# Substitutions in a nanobody against an Actinomyces NTP pyrophosphohydrolase

The modelled binding surface on this Actinomyces NTP pyrophosphohydrolase is a set of strands bordered by helices, loops and the end of the chain. The binder is a 117-residue nanobody. All structures and outcomes here are computed predictions, not measurements.

Target sequence: HFALAVWALPDGMTHMDEVPESSPAQATYIQCGGSTKAMSVEIRVTHEDDSYEHYAVAREPVTDPAAWTTITWDNGGPEPFSLRPHPEEVFTGEQAAPVFRAYIEDGALPPAELLRRLDV

Starting nanobody: QVQLVESGGGLVQAGGSLRLSCAASGITISGFFMAWYRQDPGKQRALVARIGLRNYTKYDDSVKGRFTISRDNAKNTVHLQMNSLKPEDTAVYYCNALLSLGGTEYWGQGTQVTVSS

Folding the sequences together gives this model.
Amino acid sequence: HFALAVWALPDGMTHMDEVPESSPAQATYIQCGGSTKAMSVEIRVTHEDDSYEHYAVAREPVTDPAAWTTITWDNGGPEPFSLRPHPEEVFTGEQAAPVFRAYIEDGALPPAELLRRLDV
Amino acid sequence: QVQLVESGGGLVQAGGSLRLSCAASGITISGFFMAWYRQDPGKQRALVARIGLRNYTKYDDSVKGRFTISRDNAKNTVHLQMNSLKPEDTAVYYCNALLSLGGTEYWGQGTQVTVSS
């Protein structure tokens, strides 16, 4: 079990150490957690006025909004964390990799129909 | 069992300083947005300061320049340095932890800050 976060670098920067602590880039990232067989993917975008969008990512559009499942992981603590995604929001590592690659290489988000807003 | 335990509150004269501490157990805070909230009698809790996973901070306008939030992931603690205190800063202050993935939230029990004029 694990969690992973990746931050997109602002234009003209090569390392996160160059990014000012006051920059919203410090709070703009893609994250996953769970296992290689079952993980969730979330994206946060923070703007210059401190407003934000936070999304759960889906592999395909959610068909039953009342259907939920559970993913667990831990970061070495005594109790695991859990979340309740829709089944379409559960990725294997192989399924999540293209989403991460697009984000890392192009700063690209998934299509809007694959993004569910979270009030985080 | 997850616990957030606040300390460092108390009575101080206007213009003085306090340093609030929040010690976490049962979680590793490195994956959490950490925050301090305040609660006035009869009102809802209001955000005072938040710190993200990589030190991005947000402050209520009324405390900008006077308060500083910081995190120490190695010690599993969060602090609020409160300088130039005013009577209107009087409130119960709560530590808050919000998991960045999935949004699980924990609260401390609160610590009283009282600023006399």

Numbering runs sequentially along each chain, not by an antibody scheme. Each design modifies the binding loops (CDRs) of the current lead, initially the starting nanobody.

## Gln26, Arg27 and Asn99

This design puts glutamine in place of Gly26, arginine in place of Ile27 and asparagine in place of Leu99. The starting nanobody has no reliable placement, so its contacts are unknown. The variant shows poorer predicted binding and is equally hard to place.

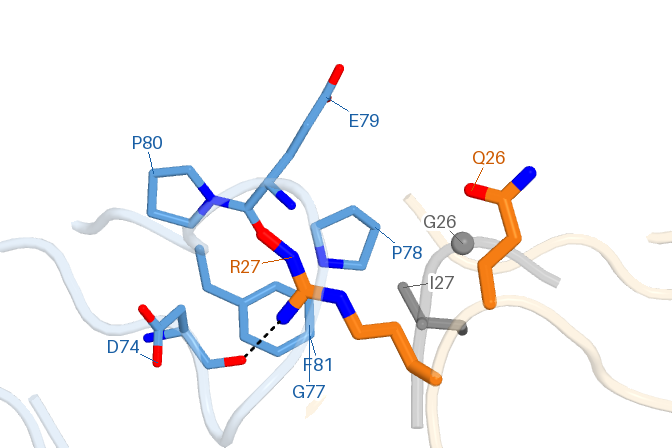
Binder Arg27 and Gln26 near target Glu79, Pro80 and Phe81, with old side chains gray, new ones orange and target residues blue. Here and below, any dashes link polar atoms that lie close in one sampled model; some don't hold up in repeat predictions, and the text doesn't count them.

## Asn26 and Pro104

With asparagine in place of Gly26 in CDR1 and proline in place of Thr104 in CDR3, the predicted grip is looser than before. The pose remains uncertain, so contacts offer no explanation.

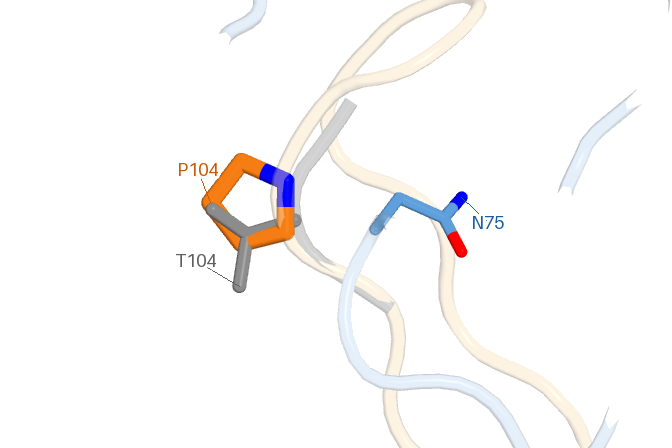
Binder Pro104 near target Asn75, with the old binder laid onto the new pose.

## Val27, Ser56 and Glu100

Owing to valine in place of Ile27, serine in place of Tyr56 and glutamate in place of Ser100, one in each CDR, the modelled complex weakens. Again no dependable pose emerges, and the starting nanobody remains the current lead.

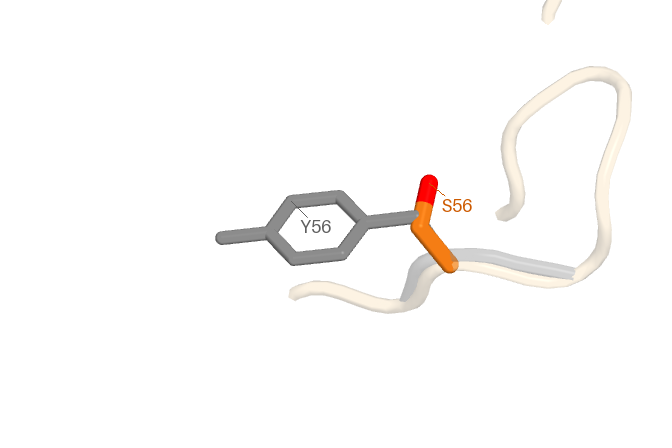
Binder Ser56, with the old binder laid onto the new pose.

## Met98, Phe99 and Met101

CDR3 takes methionine in place of both Leu98 and Leu101, and phenylalanine in place of Leu99. This leaves the predicted hold tighter, and the design becomes the current lead.

A credible pose now appears. Met98 lies against target Val120, Phe99 against target Trp73 and Phe81, and Met101 across target Gln31, Cys32, Ser40, Glu42 and Leu83. Longer nonpolar side chains may reach surfaces that leucine cannot, though no single substitution can be credited.

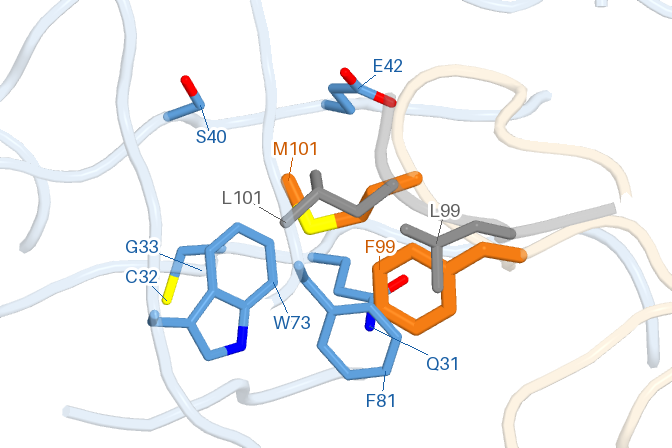
Binder Met101 and Phe99 with target Gln31, Glu42, Trp73 and Phe81.

## Met54 and Val99

Methionine goes in place of Arg54, which touches target Trp7 and Met16 and hydrogen-bonds to target Gln26. Valine goes in place of Phe99, the neighbor of target Trp73 and Phe81. This binder is predicted to bind far more loosely and loses its defined pose. Methionine cannot donate arginine's hydrogen bond, and valine may be too short.

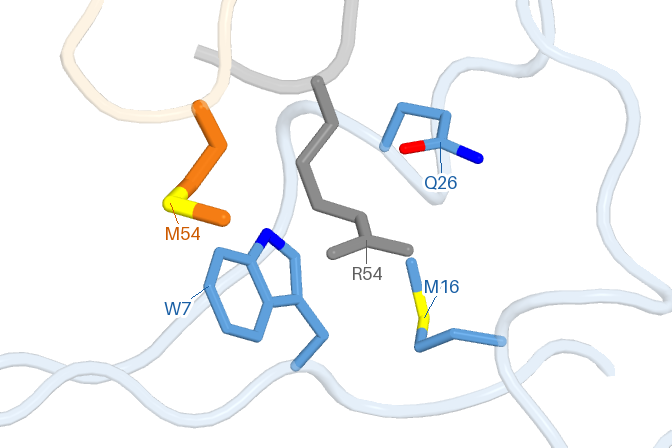
Methionine in place of Arg54, with target Trp7, Met16 and Gln26.

## Lys53, Phe54 and Arg100

Lysine in place of Leu53 and phenylalanine in place of Arg54 alter the CDR2 residues touching target Trp7. Arginine goes in place of Ser100, which hydrogen-bonds to target Gln31 and, through backbone, to target Tyr29. The variant shows much poorer computed binding and cannot be placed reliably. Lost hydrogen bonds or crowding at position 100 could be responsible.

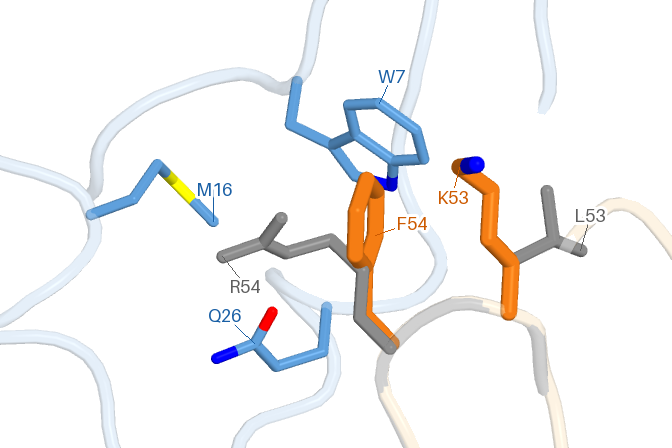
Binder Phe54 and Lys53, laid onto the earlier pose, with target Trp7, Met16 and Gln26.

## Tyr32 and Tyr33

CDR1 takes tyrosine in place of both Phe32, which touches target Phe81, and Phe33, which touches target Tyr29 and Arg44. The predicted grip is looser, and the pose becomes uncertain. Either added hydroxyl may be costly to bury.

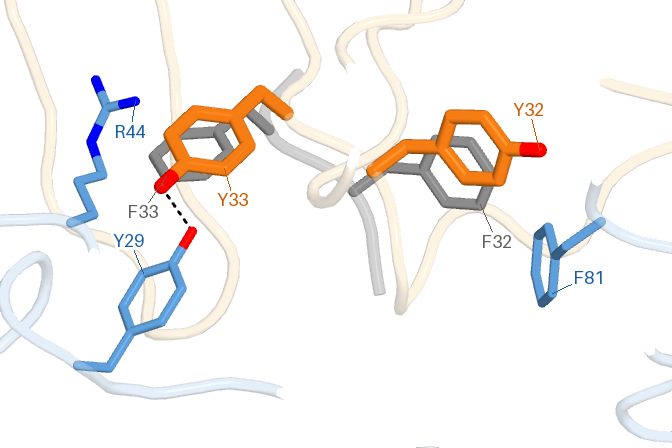
Binder Tyr32 and Tyr33 with target Tyr29, Arg44 and Phe81.

## Ile98, Phe101 and Ala103

This design has isoleucine in place of Met98, phenylalanine in place of Met101 and alanine in place of Gly103. Met98 rests on target Val120, which Gly103 only grazes, while Met101 lies across the target's strands. Owing to these substitutions, the modelled complex weakens greatly and has no settled pose. Branched or rigid side chains may fit less well than flexible methionine.

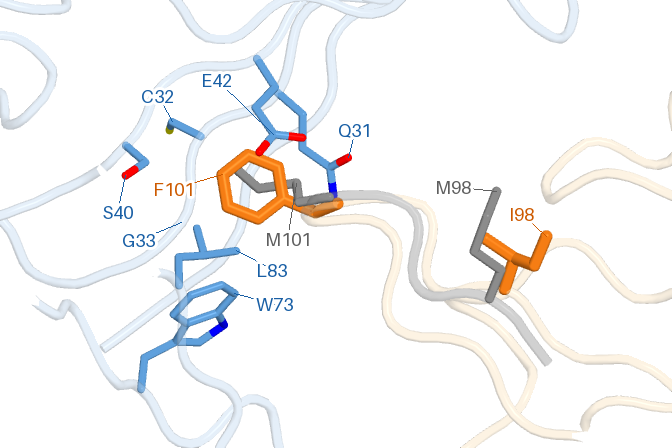
Binder Phe101 and Ile98 with target Gln31, Cys32, Glu42 and Leu83.

## Tyr31

Tyrosine goes in place of Gly31, a CDR1 residue without a lasting target contact. This leaves the predicted hold looser. Tyr31 reaches target Phe81, but binder Asn55 loses target Glu21, and binder Ser100 loses its backbone hydrogen bond to target Tyr29. The ring may gain its contact by shifting the other loops.

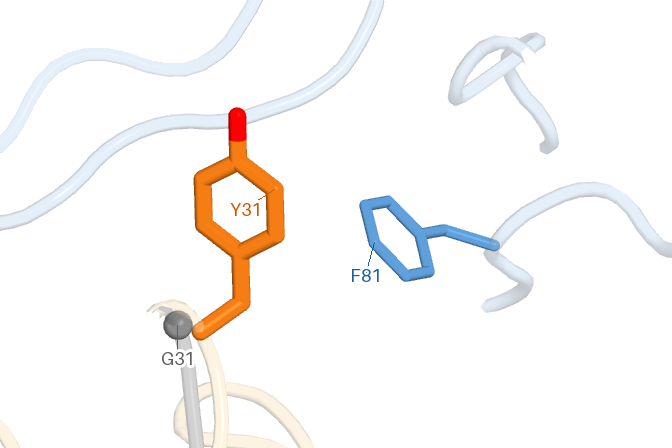
Tyrosine in place of Gly31, with target Phe81.

## Lys54 and Ala100

Lysine in place of Arg54 and alanine in place of Ser100 alter the hydrogen-bond partners of target Gln26 and Gln31, respectively. The binder is expected to bind far more loosely, with no trustworthy pose. Since lysine keeps the charge, arginine's flat guanidinium group, serine's hydroxyl or both probably matter.

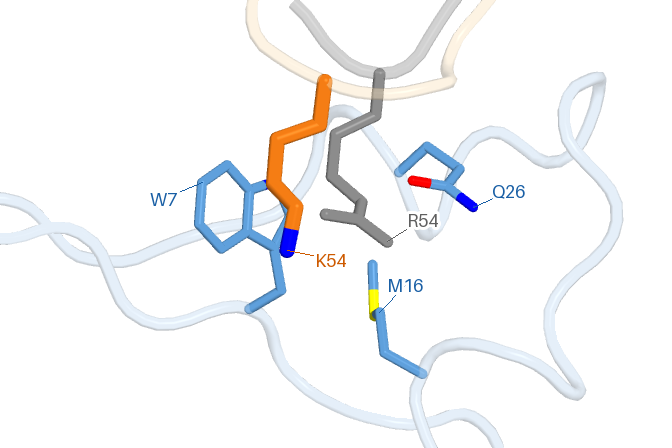
Lysine in place of Arg54, with target Trp7, Met16 and Gln26.

## Glu52

CDR2 takes glutamate in place of Gly52, which makes no consistent target contact. The variant shows much better predicted binding and becomes the current lead.

Glu52 forms a salt bridge with target Arg44, the likely source of the gain. Its charge may also offset repulsion from binder Arg50, now close to that same arginine. Binder Phe33 trades target Tyr29 for Val120, binder Leu53 takes up target Tyr29, and binder Asn55 releases target Glu21.

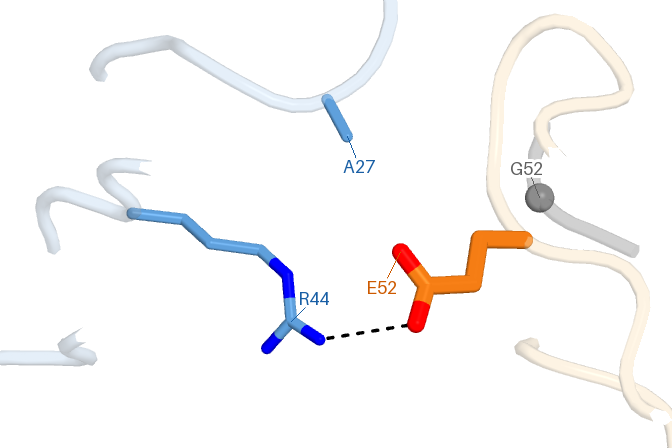
Glutamate in place of Gly52, with target Ala27 and Arg44.

## Tyr33, Glu56 and Leu99

Tyrosine goes in place of Phe33, glutamate in place of Tyr56 and leucine in place of Phe99. Phe33 touches target Arg44 and Val120, and Phe99 touches target Trp73, Phe81 and Leu83. Tyr56 covers a broad patch around target Pro24 and hydrogen-bonds to target Asp50. The predicted grip is far looser, and the pose is unresolved. Swapping a well-packed ring for an acid near target Asp50 is one plausible cause.

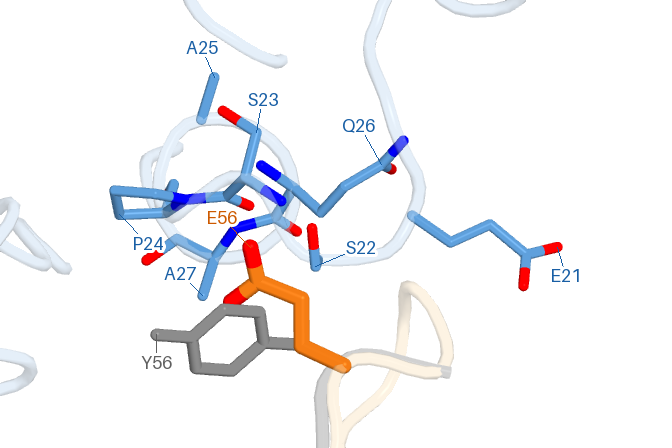
Binder Glu56, laid onto the earlier pose, with target Glu21 through Ala27.

## His99

Histidine goes in place of Phe99, which rests on target Trp73, Phe81 and Leu83. The modelled complex stays about as strong, and the current lead stands. Of those partners His99 keeps only Phe81, but a new hydrogen bond to target Asn75 may compensate.

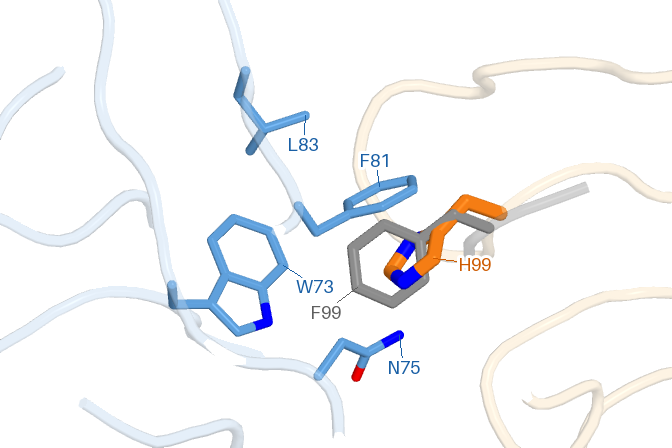
Histidine in place of Phe99, with target Trp73, Asn75, Phe81 and Leu83.

## Ser52

Serine goes in place of Glu52, the salt-bridge partner of target Arg44. This leaves the predicted hold looser. Ser52 hydrogen-bonds to the backbone of target Gln26, and binder Asn55 regains target Glu21, but these apparently cannot replace the charge pair.

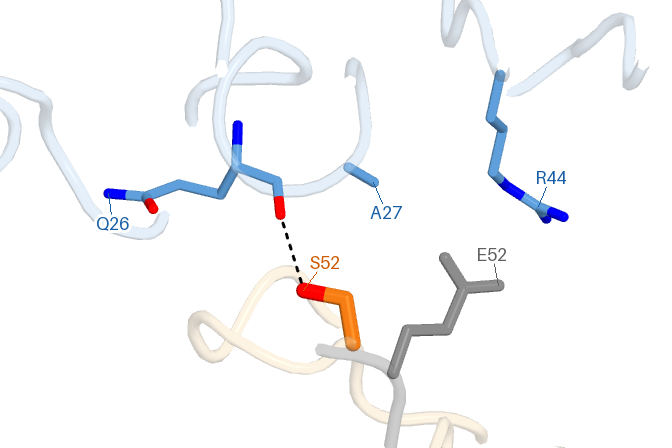
Serine in place of Glu52, with target Gln26, Ala27 and Arg44.

## Gln99

With glutamine in place of Phe99, facing target Trp73, Phe81 and Leu83, the binder is predicted to bind much like the current lead, which is retained. Gln99 touches only target Phe81, suggesting that an aromatic ring is dispensable here.

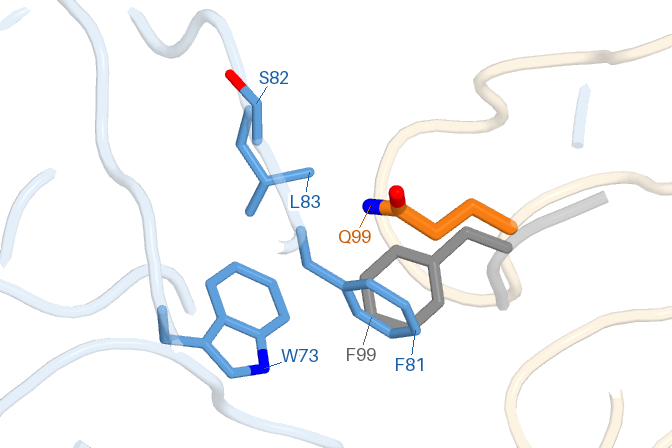
Glutamine in place of Phe99, with target Trp73, Phe81, Ser82 and Leu83.

## Tyr31 and His33

Tyrosine goes in place of Gly31, which still lacks a stable contact, and histidine in place of Phe33, which touches target Arg44 and Val120. The variant shows better predicted binding and becomes the current lead.

Tyr31 lies against target Phe81 and now hydrogen-bonds to target Asn75, while His33 keeps only target Val120. Tyr31 alone is unfavorable in the earlier background, so the difference may come from His33, from the presence of Glu52 or from the combination.

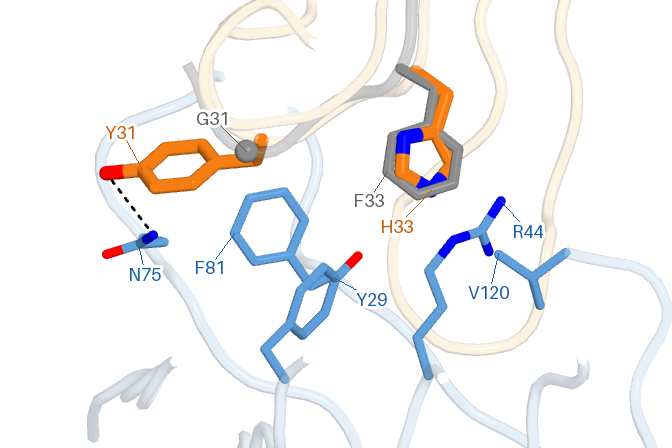
Binder His33 and Tyr31 with target Arg44, Asn75, Phe81 and Val120.

## The resulting nanobody

This design is the best overall, with far better predicted binding than the start. It carries Tyr31, His33, Glu52, Met98, Phe99 and Met101.

Final sequence: QVQLVESGGGLVQAGGSLRLSCAASGITISYFHMAWYRQDPGKQRALVARIELRNYTKYDDSVKGRFTISRDNAKNTVHLQMNSLKPEDTAVYYCNAMFSMGGTEYWGQGTQVTVSS

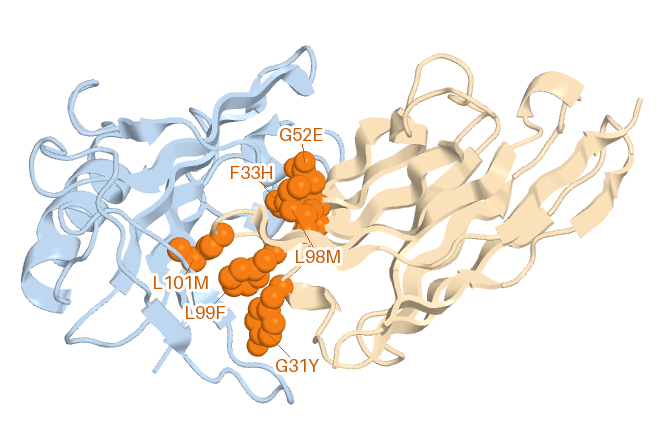
The whole complex, with the target pale blue, the binder pale orange and side chains that differ from the start as orange spheres.

## What the predictions favor

The clearest preference is for an acid at binder position 52, paired with target Arg44. Elsewhere in CDR2, the predictions favor leucine at 53 against target Tyr29, arginine at 54 against target Trp7, Met16 and Gln26, and tyrosine at 56 between target Pro24 and Asp50.

In CDR3 they favor flexible, nonpolar methionines at 98 and 101, with a small hydrogen-bonding serine at 100. Position 99 accepts phenylalanine, histidine or glutamine, all of which reach target Phe81. In CDR1, Tyr31 and Phe32 meet that same ring, while His33 touches target Val120.

Serine or glycine at binder position 52 is best avoided, as is Tyr31 without Glu52 and His33. The predictions also disfavor tyrosine at 33 and replacing binder Arg54, Tyr56, Ser100 or Met101, although those warnings rest on designs with several substitutions at once.